Nanobody design against ETS-domain lacking from Nymphalidae

Target sequence: MPTQARCDRVPPASCDTWGVDLRALQEDDLPLDPRRWSRLEAGRWVSVRGGRPERFPMNGKALCLMTMDMFRAREPEHGLNIYQDFRRRLGKALALQELLEKLSK

Starting nanobody (VHH) sequence: QVKLEESGGGLVQAGGSLRLSCAASGRTSSIFVMGWFRQTPGKERELVAAIDVGDGDTHYADSVKGRFTISRDNAKSTVYLQMNSLKPEDTAVYYCAAFDRRTFTIYWGPGTQVTVSS

Here is the predicted structure of the unmutated complex.
């Protein structure tokens, strides 16, 4: 179970059904689960990481189908780090999803 | 553990249509995104379309929007790519791909050739 955060803050929509403030788990303004990223949010993420967002005109679900080599081909200098950050965020989101599903049983 | 098999490729005149199918077999319950890539000789694989097999949300490359439609049949573990208004530029090998959350990996099909003659 993640470390608790207060859900009495605005905006309250960041809390799950167990009263956990999911903003305490977020690293930035992007949705915690990269599968929920819009194309614009994915582009912002690429830009912050030093990449060119026009090379990744995809939403987060489409990015799940991108290999390491595809990231590196689009961004030779930054592509590996961008790919690794995507995989890290996705893995965290999937692990959290599994934990929350177990708690709702 | 997951096998992907494409079908429906072939030769078609410009302006024509084709429908590609990608059947997934094996342990498919953890697949949550499937899609189509295409590749021409000397170029990198290009994402064409993707679909979330749970909620049906879709994504399309700009070059195919309005012409191609991705869809799913979850009972058959199959996704389809309906390709309309085909252009010679659509000529490529089309690959099916699937992301499996259990293995945290992407599975690929062997590919199917689509050739659009002018």
């Amino acid at each position: 179970m993640p470390t608790q955060a207060r859900c009495d803050r605005v905006p309250p929509a960041s809390c799950d059904t167990w009263g956990v403030d999911l903003r305490a788990l977020q690293e930035d303004d992007l949705p915690l689960d990269p599968r929920r990223w819009s194309r614009l949010e994915a582009g912002r993420w690429v830009s912050v990481r030093g990449g060119r967002p026009e090379r990744f005109p995809m939403n987060g679900k489409a990015l799940c189908l991108m290999t390491m080599d595809m990231f590196r081909a689009r961004e030779p200098e930054h592509g590996l780090n961008i790919y690794q950050d995507f995989r890290r965020r996705l893995g965290k989101a999937l692990a959290l999803q599994e934990l929350l599903e177990k708690l709702s049983k | 553990q997951v096998k992907l098999e494409e079908s429906g490729g072939g030769l078609v005149q410009a302006g024509g249509s084709l429908r590609l199918s990608c059947a997934a077999s094996g342990r498919t319950s953890s697949i949550f995104v499937m899609g189509w890539f295409r590749q021409t000789p000397g170029k990198e694989r290009e994402l064409v379309a993707a679909i979330d097999v749970g909620d049906g949300d879709t994504h399309y490359a700009d070059s195919v929007k309005g012409r191609f439609t991705i869809s799913r049949d979850n009972a058959k573990s199959t996704v389809y790519l309906q390709m309309n208004s085909l252009k010679p530029e659509d000529t490529a090998v089309y690959y099916c791909a699937a992301f499996d959350r259990r293995t945290f990996t992407i599975y690929w099909g062997p590919g199917t050739q689509v050739t659009v003659s002018s």

The site on the target, ETS-domain lacking, was mostly helical. Target Ala62, Cys64, Leu65, Met66 and Met70 formed a largely nonpolar surface, covered by binder residues including Val33, Phe37, Leu47, Ile106 and Trp108. The binder's CDR3 also reached a helix carrying target Arg87, Leu90, Gly91 and Leu94, while its CDR2 residues Asp52, Asp55 and Asp57 formed salt bridges with target Lys61.

All structures and binding outcomes described here were computed, and none was measured. Numbering is sequential along each chain and follows no antibody scheme. Every mutation was in the binder, and each variant was built from and compared with the working design, meaning the best design up to that point.

1. Val33Ile with Ala98Phe was a predicted winner for binding the target. In CDR1, the slightly longer Ile33 kept valine's contacts with target Lys61 and Leu65 and also reached Cys64. Binder position 98 only grazed target Leu65, before and after. Elsewhere, binder Phe32 lost contact with target Cys64, and binder Asp57 lost its salt bridge. Fuller nonpolar packing at position 33 was a plausible explanation, but neither mutation was made alone. Both were carried forward.

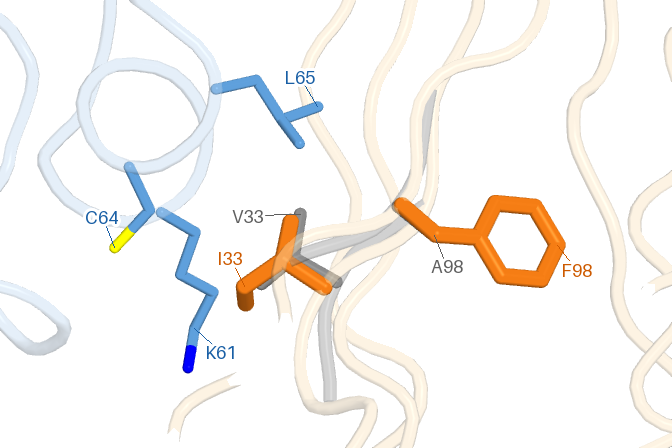
Val33Ile and Ala98Phe beside target Lys61, Cys64 and Leu65, with old side chains in gray, new ones in orange and target residues in blue. Throughout, dashed lines are the polar contacts of just the one model drawn; only those that persist from model to model count as bonds in the text.

2. Had Asp52Ile gone ahead, the working design would have been the better predicted binder by far. Asp52 in CDR2 had lain against target Lys61 and paired with its charge. Isoleucine offered no such pairing, which probably mattered, although the variant could not be placed reliably on the target. The mutation was dropped.

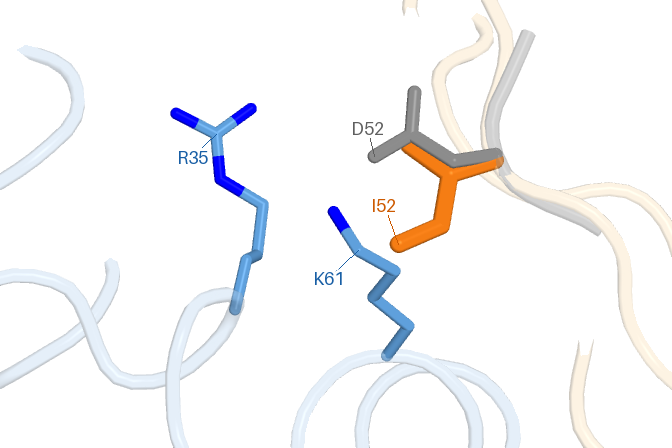
Asp52Ile overlaid on the working design's pose, with target Arg35 and Lys61.

3. With His59Lys and Ala97Trp, the complex was predicted to form far less readily. Binder His59 had rested against target Met58, Asn59 and Ala62, whereas Ala97 had hardly reached target Leu65. A flexible cation in place of the ring, or a bulky indole in place of a methyl group, could each have spoiled the fit. No dependable structure emerged, and neither mutation was kept.

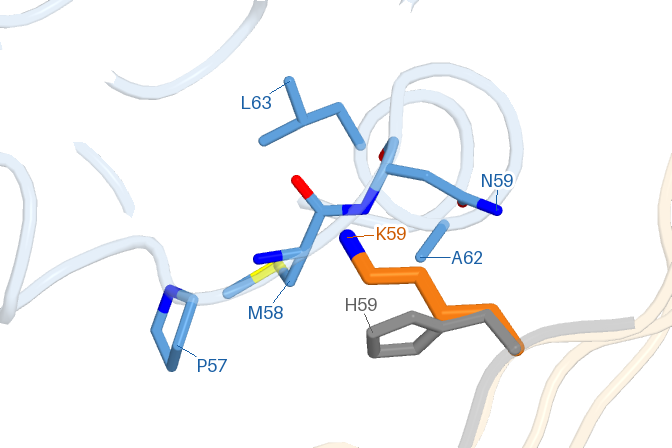
His59Lys overlaid on the working design's pose, with target Pro57, Met58, Asn59, Ala62 and Leu63.

4. Phe32Ser and His59Phe were evaluated together, and the result was a far looser predicted binder than the working design. Serine removed the CDR1 ring that had touched target Arg35 and Leu94. Phenylalanine kept a ring at binder position 59 but lacked histidine's polar nitrogens. The binding geometry was uncertain and the two effects could not be separated. Both mutations were discarded.

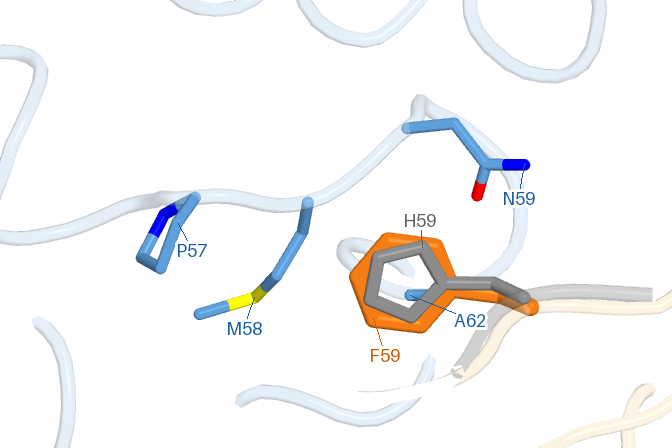
His59Phe overlaid on the working design's pose, with target Pro57, Met58, Asn59 and Ala62.

5. Judged against the working design, Asp55Ser with Ile106Glu greatly diminished predicted binding. The first removed a charge partner of target Lys61, and the second put a carboxylate where isoleucine had contacted target Leu65 and Thr67. Either could have been costly, and no trustworthy complex was obtained. The pair was set aside.

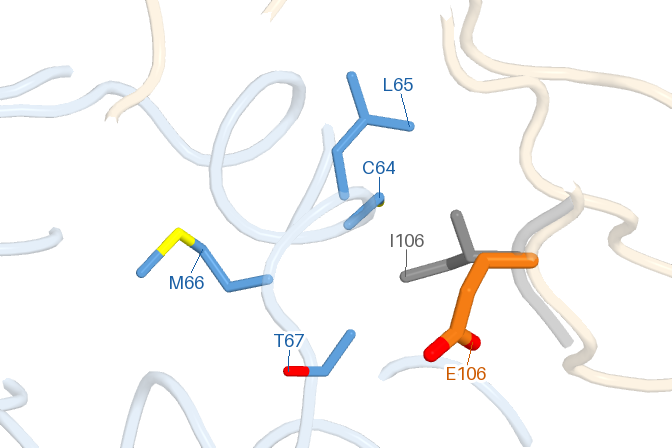
Ile106Glu overlaid on the working design's pose, with target Cys64, Leu65, Met66 and Thr67.

6. In silico, Phe104Gln lowered affinity for the target. The CDR3 ring had spread across target Arg87, Leu90, Gly91 and Leu94. Glutamine kept the backbone hydrogen bond to Arg87 and added one from its side chain, but packed only against Leu94. Salt bridges appeared from binder Asp57 to target Lys61 and from binder Arg101 to target Glu101, while binder Ile33 left target Cys64. The polar gains apparently did not repay the lost packing, and Phe104 stayed.

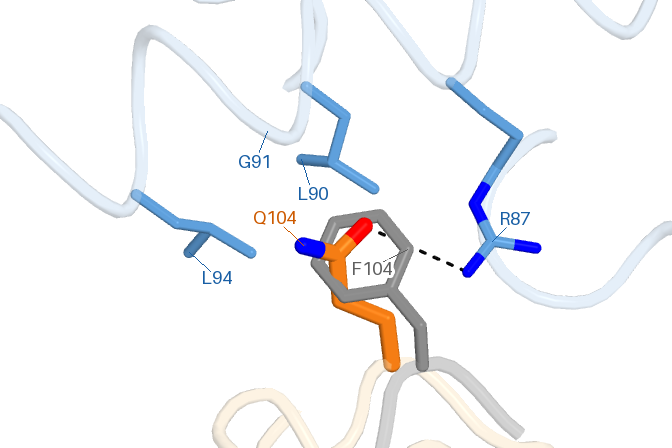
Phe104Gln with target Arg87, Leu90, Gly91 and Leu94.

7. Ile106Asp was a predicted loser for binding, by a wide margin. This CDR3 position exchanged its contacts with target Leu65 and Thr67 for a salt bridge to target Arg87. Stripping water from a carboxylate beside a nonpolar surface is expensive, and that cost, together with the lost packing, probably outweighed the new ion pair. The working design was unchanged.

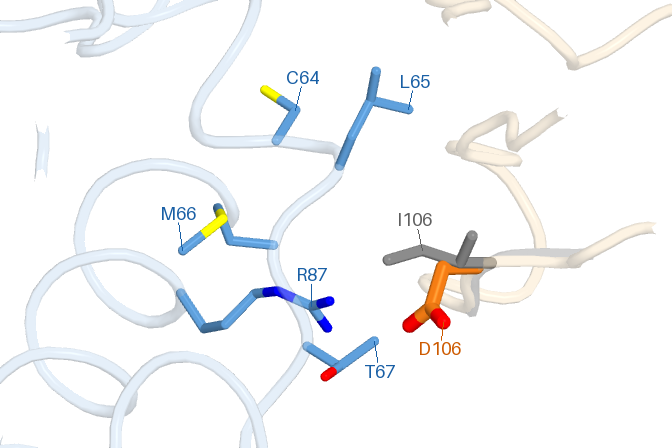
Ile106Asp with target Cys64, Leu65, Met66, Thr67 and Arg87.

8. Had Ala97Tyr been adopted, predicted binding would have fallen far below that of the working design. Alanine, at the base of CDR3, had only brushed target Leu65, so lost contacts did not explain the result. The variant had no well-defined placement, and the large ring may simply have lacked room, as tryptophan may have in variant 3. Ala97 was retained.

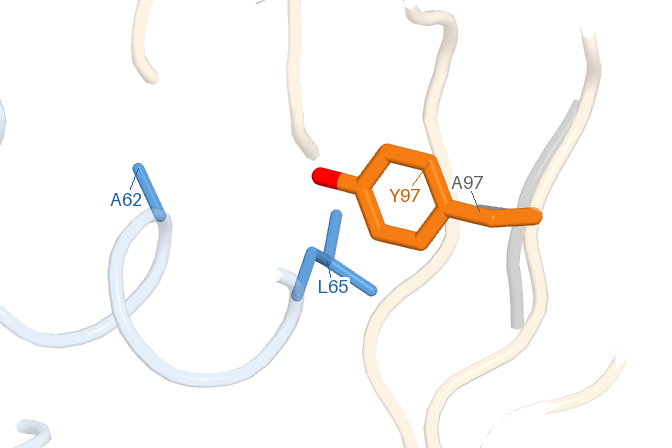
Ala97Tyr overlaid on the working design's pose, with target Ala62 and Leu65.

9. After Asp52Glu, the complex was expected to form much less readily. Glutamate preserved both the packing and the salt bridge with target Lys61, and binder Asp57 regained its own bridge, so the contacts did not account for the drop. Taken with Asp52Ile, the result suggested that this position needed aspartate's short reach as well as its charge. Asp52 stayed.

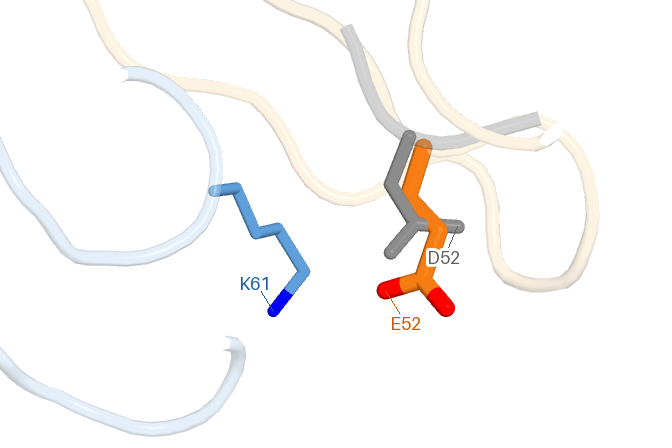
Asp52Glu with target Lys61.

10. The mutations under evaluation were Phe32Gln and Phe99Tyr, and the resulting binder was modelled as far looser. Phe32 had contacted target Arg35 and Leu94, and Phe99 in CDR3 had contacted target Cys64 and Leu90. Both replacements brought polar groups to largely nonpolar contacts, but neither could be singled out, and the complex was too uncertain to interpret. Neither was carried forward.

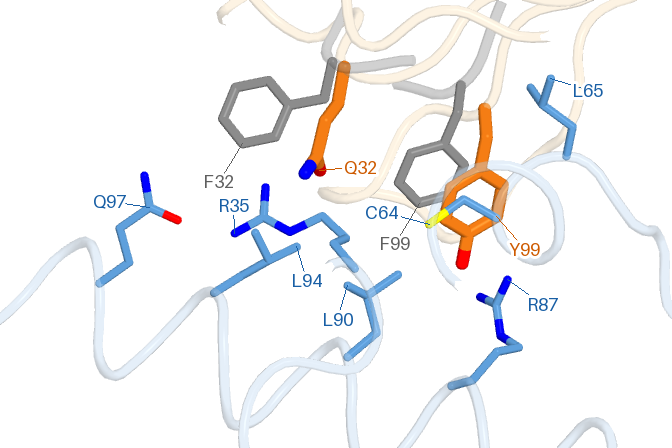
Phe99Tyr and Phe32Gln overlaid on the working design's pose, with target Arg35, Cys64, Leu65, Arg87, Leu90, Leu94 and Gln97.

11. Relative to the working design, Asp55Met conferred much weaker predicted binding. Neutral methionine could not replace the salt bridge to target Lys61, and the variant found no convincing position on the target. Losing Asp55 alone was thus enough for a large decline, which fitted a need for its charge here and in variant 5. The mutation was rejected.

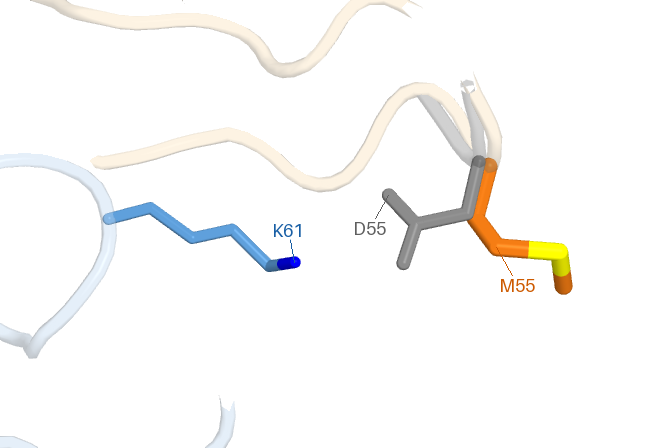
Asp55Met overlaid on the working design's pose, with target Lys61.

12. Phe99Glu sharply lowered the computed affinity. Glutamate still touched target Cys64 but no longer Leu90. Nearby, binder Arg101 came off target Leu94, and binder Phe104 lost its backbone hydrogen bond to target Arg87. The Phe99 ring therefore seemed to help seat CDR3 on the helix, and it was kept.

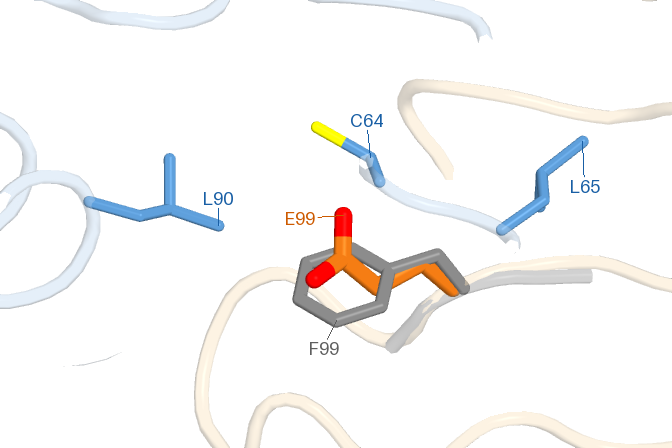
Phe99Glu with target Cys64, Leu65 and Leu90.

13. Phe32Leu came out as a winner for predicted binding. Leucine gave up the contact with target Arg35 but stayed against target Leu94. Hydrogen bonds appeared from binder His59 to the backbone of target Pro57, and from binder Arg101 to the backbone of target Leu94. A smaller side chain that was still hydrophobic may have let the surrounding loops settle better. Leu32 entered the working design.

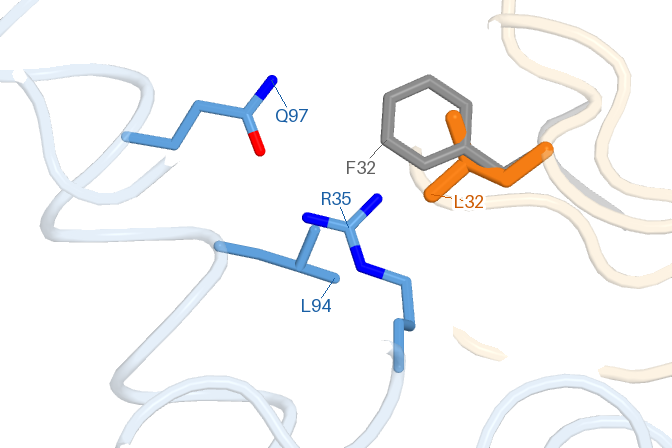
Phe32Leu with target Arg35, Leu94 and Gln97.

14. If Phe104His had gone ahead, the working design would have far outperformed it in predicted binding. Like glutamine, histidine kept the backbone hydrogen bond to target Arg87 and the contact with Leu94, but lost the packing against Arg87, Leu90 and Gly91. Target Leu94 also lost its contact with binder Leu32 and its hydrogen bond from binder Arg101. A smaller, more polar ring appeared unable to cover this helix face, so Phe104 remained.

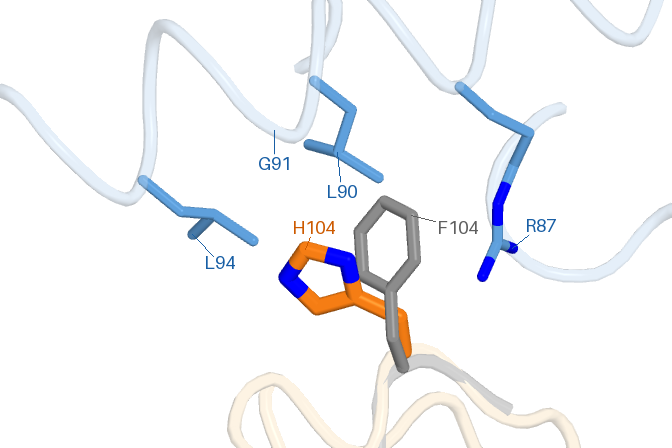
Phe104His with target Arg87, Leu90, Gly91 and Leu94.

15. With Ile106Thr, the complex was predicted to form more readily. Isoleucine had lain against target Leu65, Met66 and Thr67. Threonine packed only against Leu65 and hydrogen-bonded to the backbone of target Cys64 and Leu65. Binder His59 moved its hydrogen bond from target Pro57 to the backbone of target Asn59, and binder Arg45 left target Met70. Either the hydroxyl or the smaller size could have produced the gain. Thr106 was carried forward.

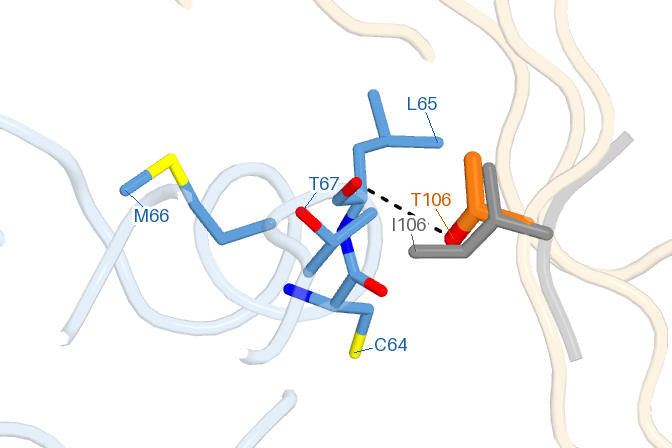
Ile106Thr with target Cys64, Leu65, Met66 and Thr67.

16. Gly35Ser and Thr106Phe were assessed as a pair and gave a much looser predicted binder. Phenylalanine put a large ring where threonine had fitted close to the target backbone, and serine added a side chain where glycine had only skimmed target Leu65. Crowding at either position was plausible, but there was no reliable structure to confirm it. Both were dropped.

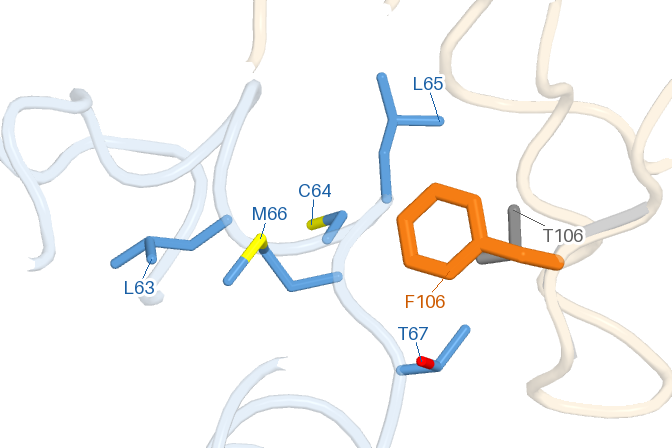
Thr106Phe overlaid on the working design's pose, with target Leu63, Cys64, Leu65, Met66 and Thr67.

17. Compared with the working design, Phe99Leu diminished predicted binding. Leucine held on to target Cys64 but fell short of target Leu90. Cys64 also lost its contact with binder Ile33 and its backbone hydrogen bond with binder Thr106. The decline was milder than with glutamate, suggesting that nonpolar character helped but that the ring's reach mattered too. Phe99 stayed.

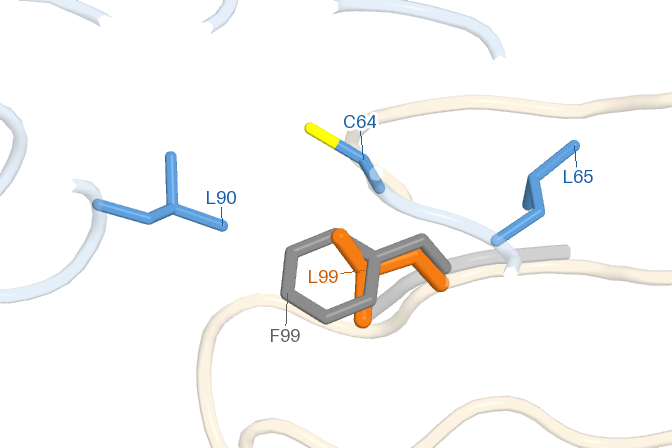
Phe99Leu with target Cys64, Leu65 and Leu90.

18. In silico, Phe98Ser left affinity about the same. Both residues made only marginal contact with target Leu65, and binder Asp57 regained its salt bridge to target Lys61 without evident benefit. Tolerance of such different side chains implied that position 98 contributed little to the interface. The working design kept Phe98.

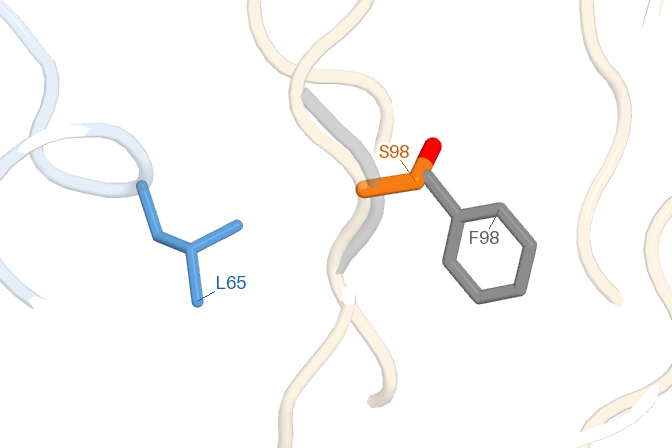
Phe98Ser with target Leu65.

19. Thr106Val was roughly neutral for predicted binding. Valine, similar to threonine in shape but without its hydroxyl, kept the packing against target Leu65 and lost the hydrogen bonds to the target backbone. Binder His59 also lost its bond to target Asn59. The benefit of Ile106Thr therefore probably came more from compact size than from hydrogen bonding. Thr106 was retained.

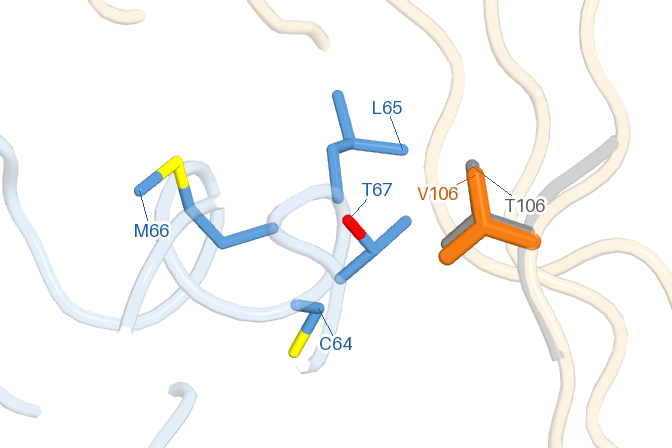
Thr106Val with target Cys64, Leu65, Met66 and Thr67.

The best design overall was variant 15, carrying Phe32Leu, Val33Ile, Ala98Phe and Ile106Thr. It was predicted to bind far better than the starting nanobody, and its interface was modelled with confidence.

Final sequence: QVKLEESGGGLVQAGGSLRLSCAASGRTSSILIMGWFRQTPGKERELVAAIDVGDGDTHYADSVKGRFTISRDNAKSTVYLQMNSLKPEDTAVYYCAFFDRRTFTTYWGPGTQVTVSS

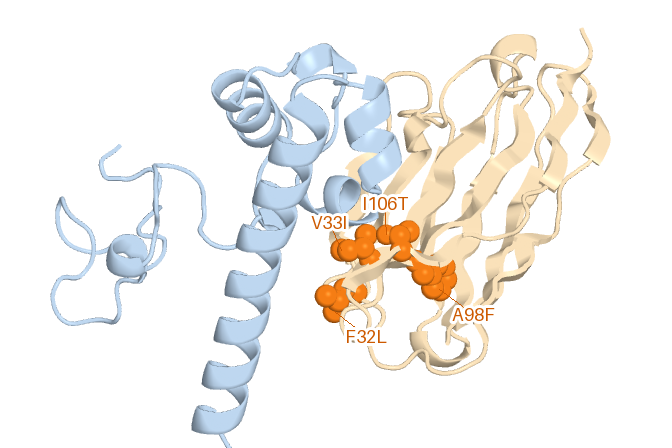
The whole final complex, with the target in pale blue, the binder in pale orange and side chains that differ from the start as orange spheres.

The predictions favored a binder that met target Lys61 with aspartates at positions 52 and 55 and covered the surface around target Cys64, Leu90 and Leu94 with phenylalanines at 99 and 104. Beside these, they favored leucine at binder position 32 and a small, uncharged, branched residue at 106, either threonine or valine. Binder Ile33 fitted against target Lys61, Cys64 and Leu65, though its benefit was seen only in a pair, and position 98 accepted both a large and a small side chain.

Binder His59 was changed only alongside other mutations, so its requirements remained open. The framework contacts were never varied. In the final model, binder Phe37, Leu47 and Trp108 covered the nonpolar stretch from target Met58 to Met70, binder Glu44 paired with target Arg55 and Arg74, and binder Asp62 paired with target Arg39.

The predictions disfavored neutralizing binder Asp52 or Asp55, lengthening Asp52, placing a bulky ring at 97, putting an acid at 99 or 106, and making either key phenylalanine smaller or more polar. Added salt bridges and hydrogen bonds were a poor guide on their own, and against this target the models tended to reward side chains of fitting size that preserved the nonpolar packing of CDR3 on the helix.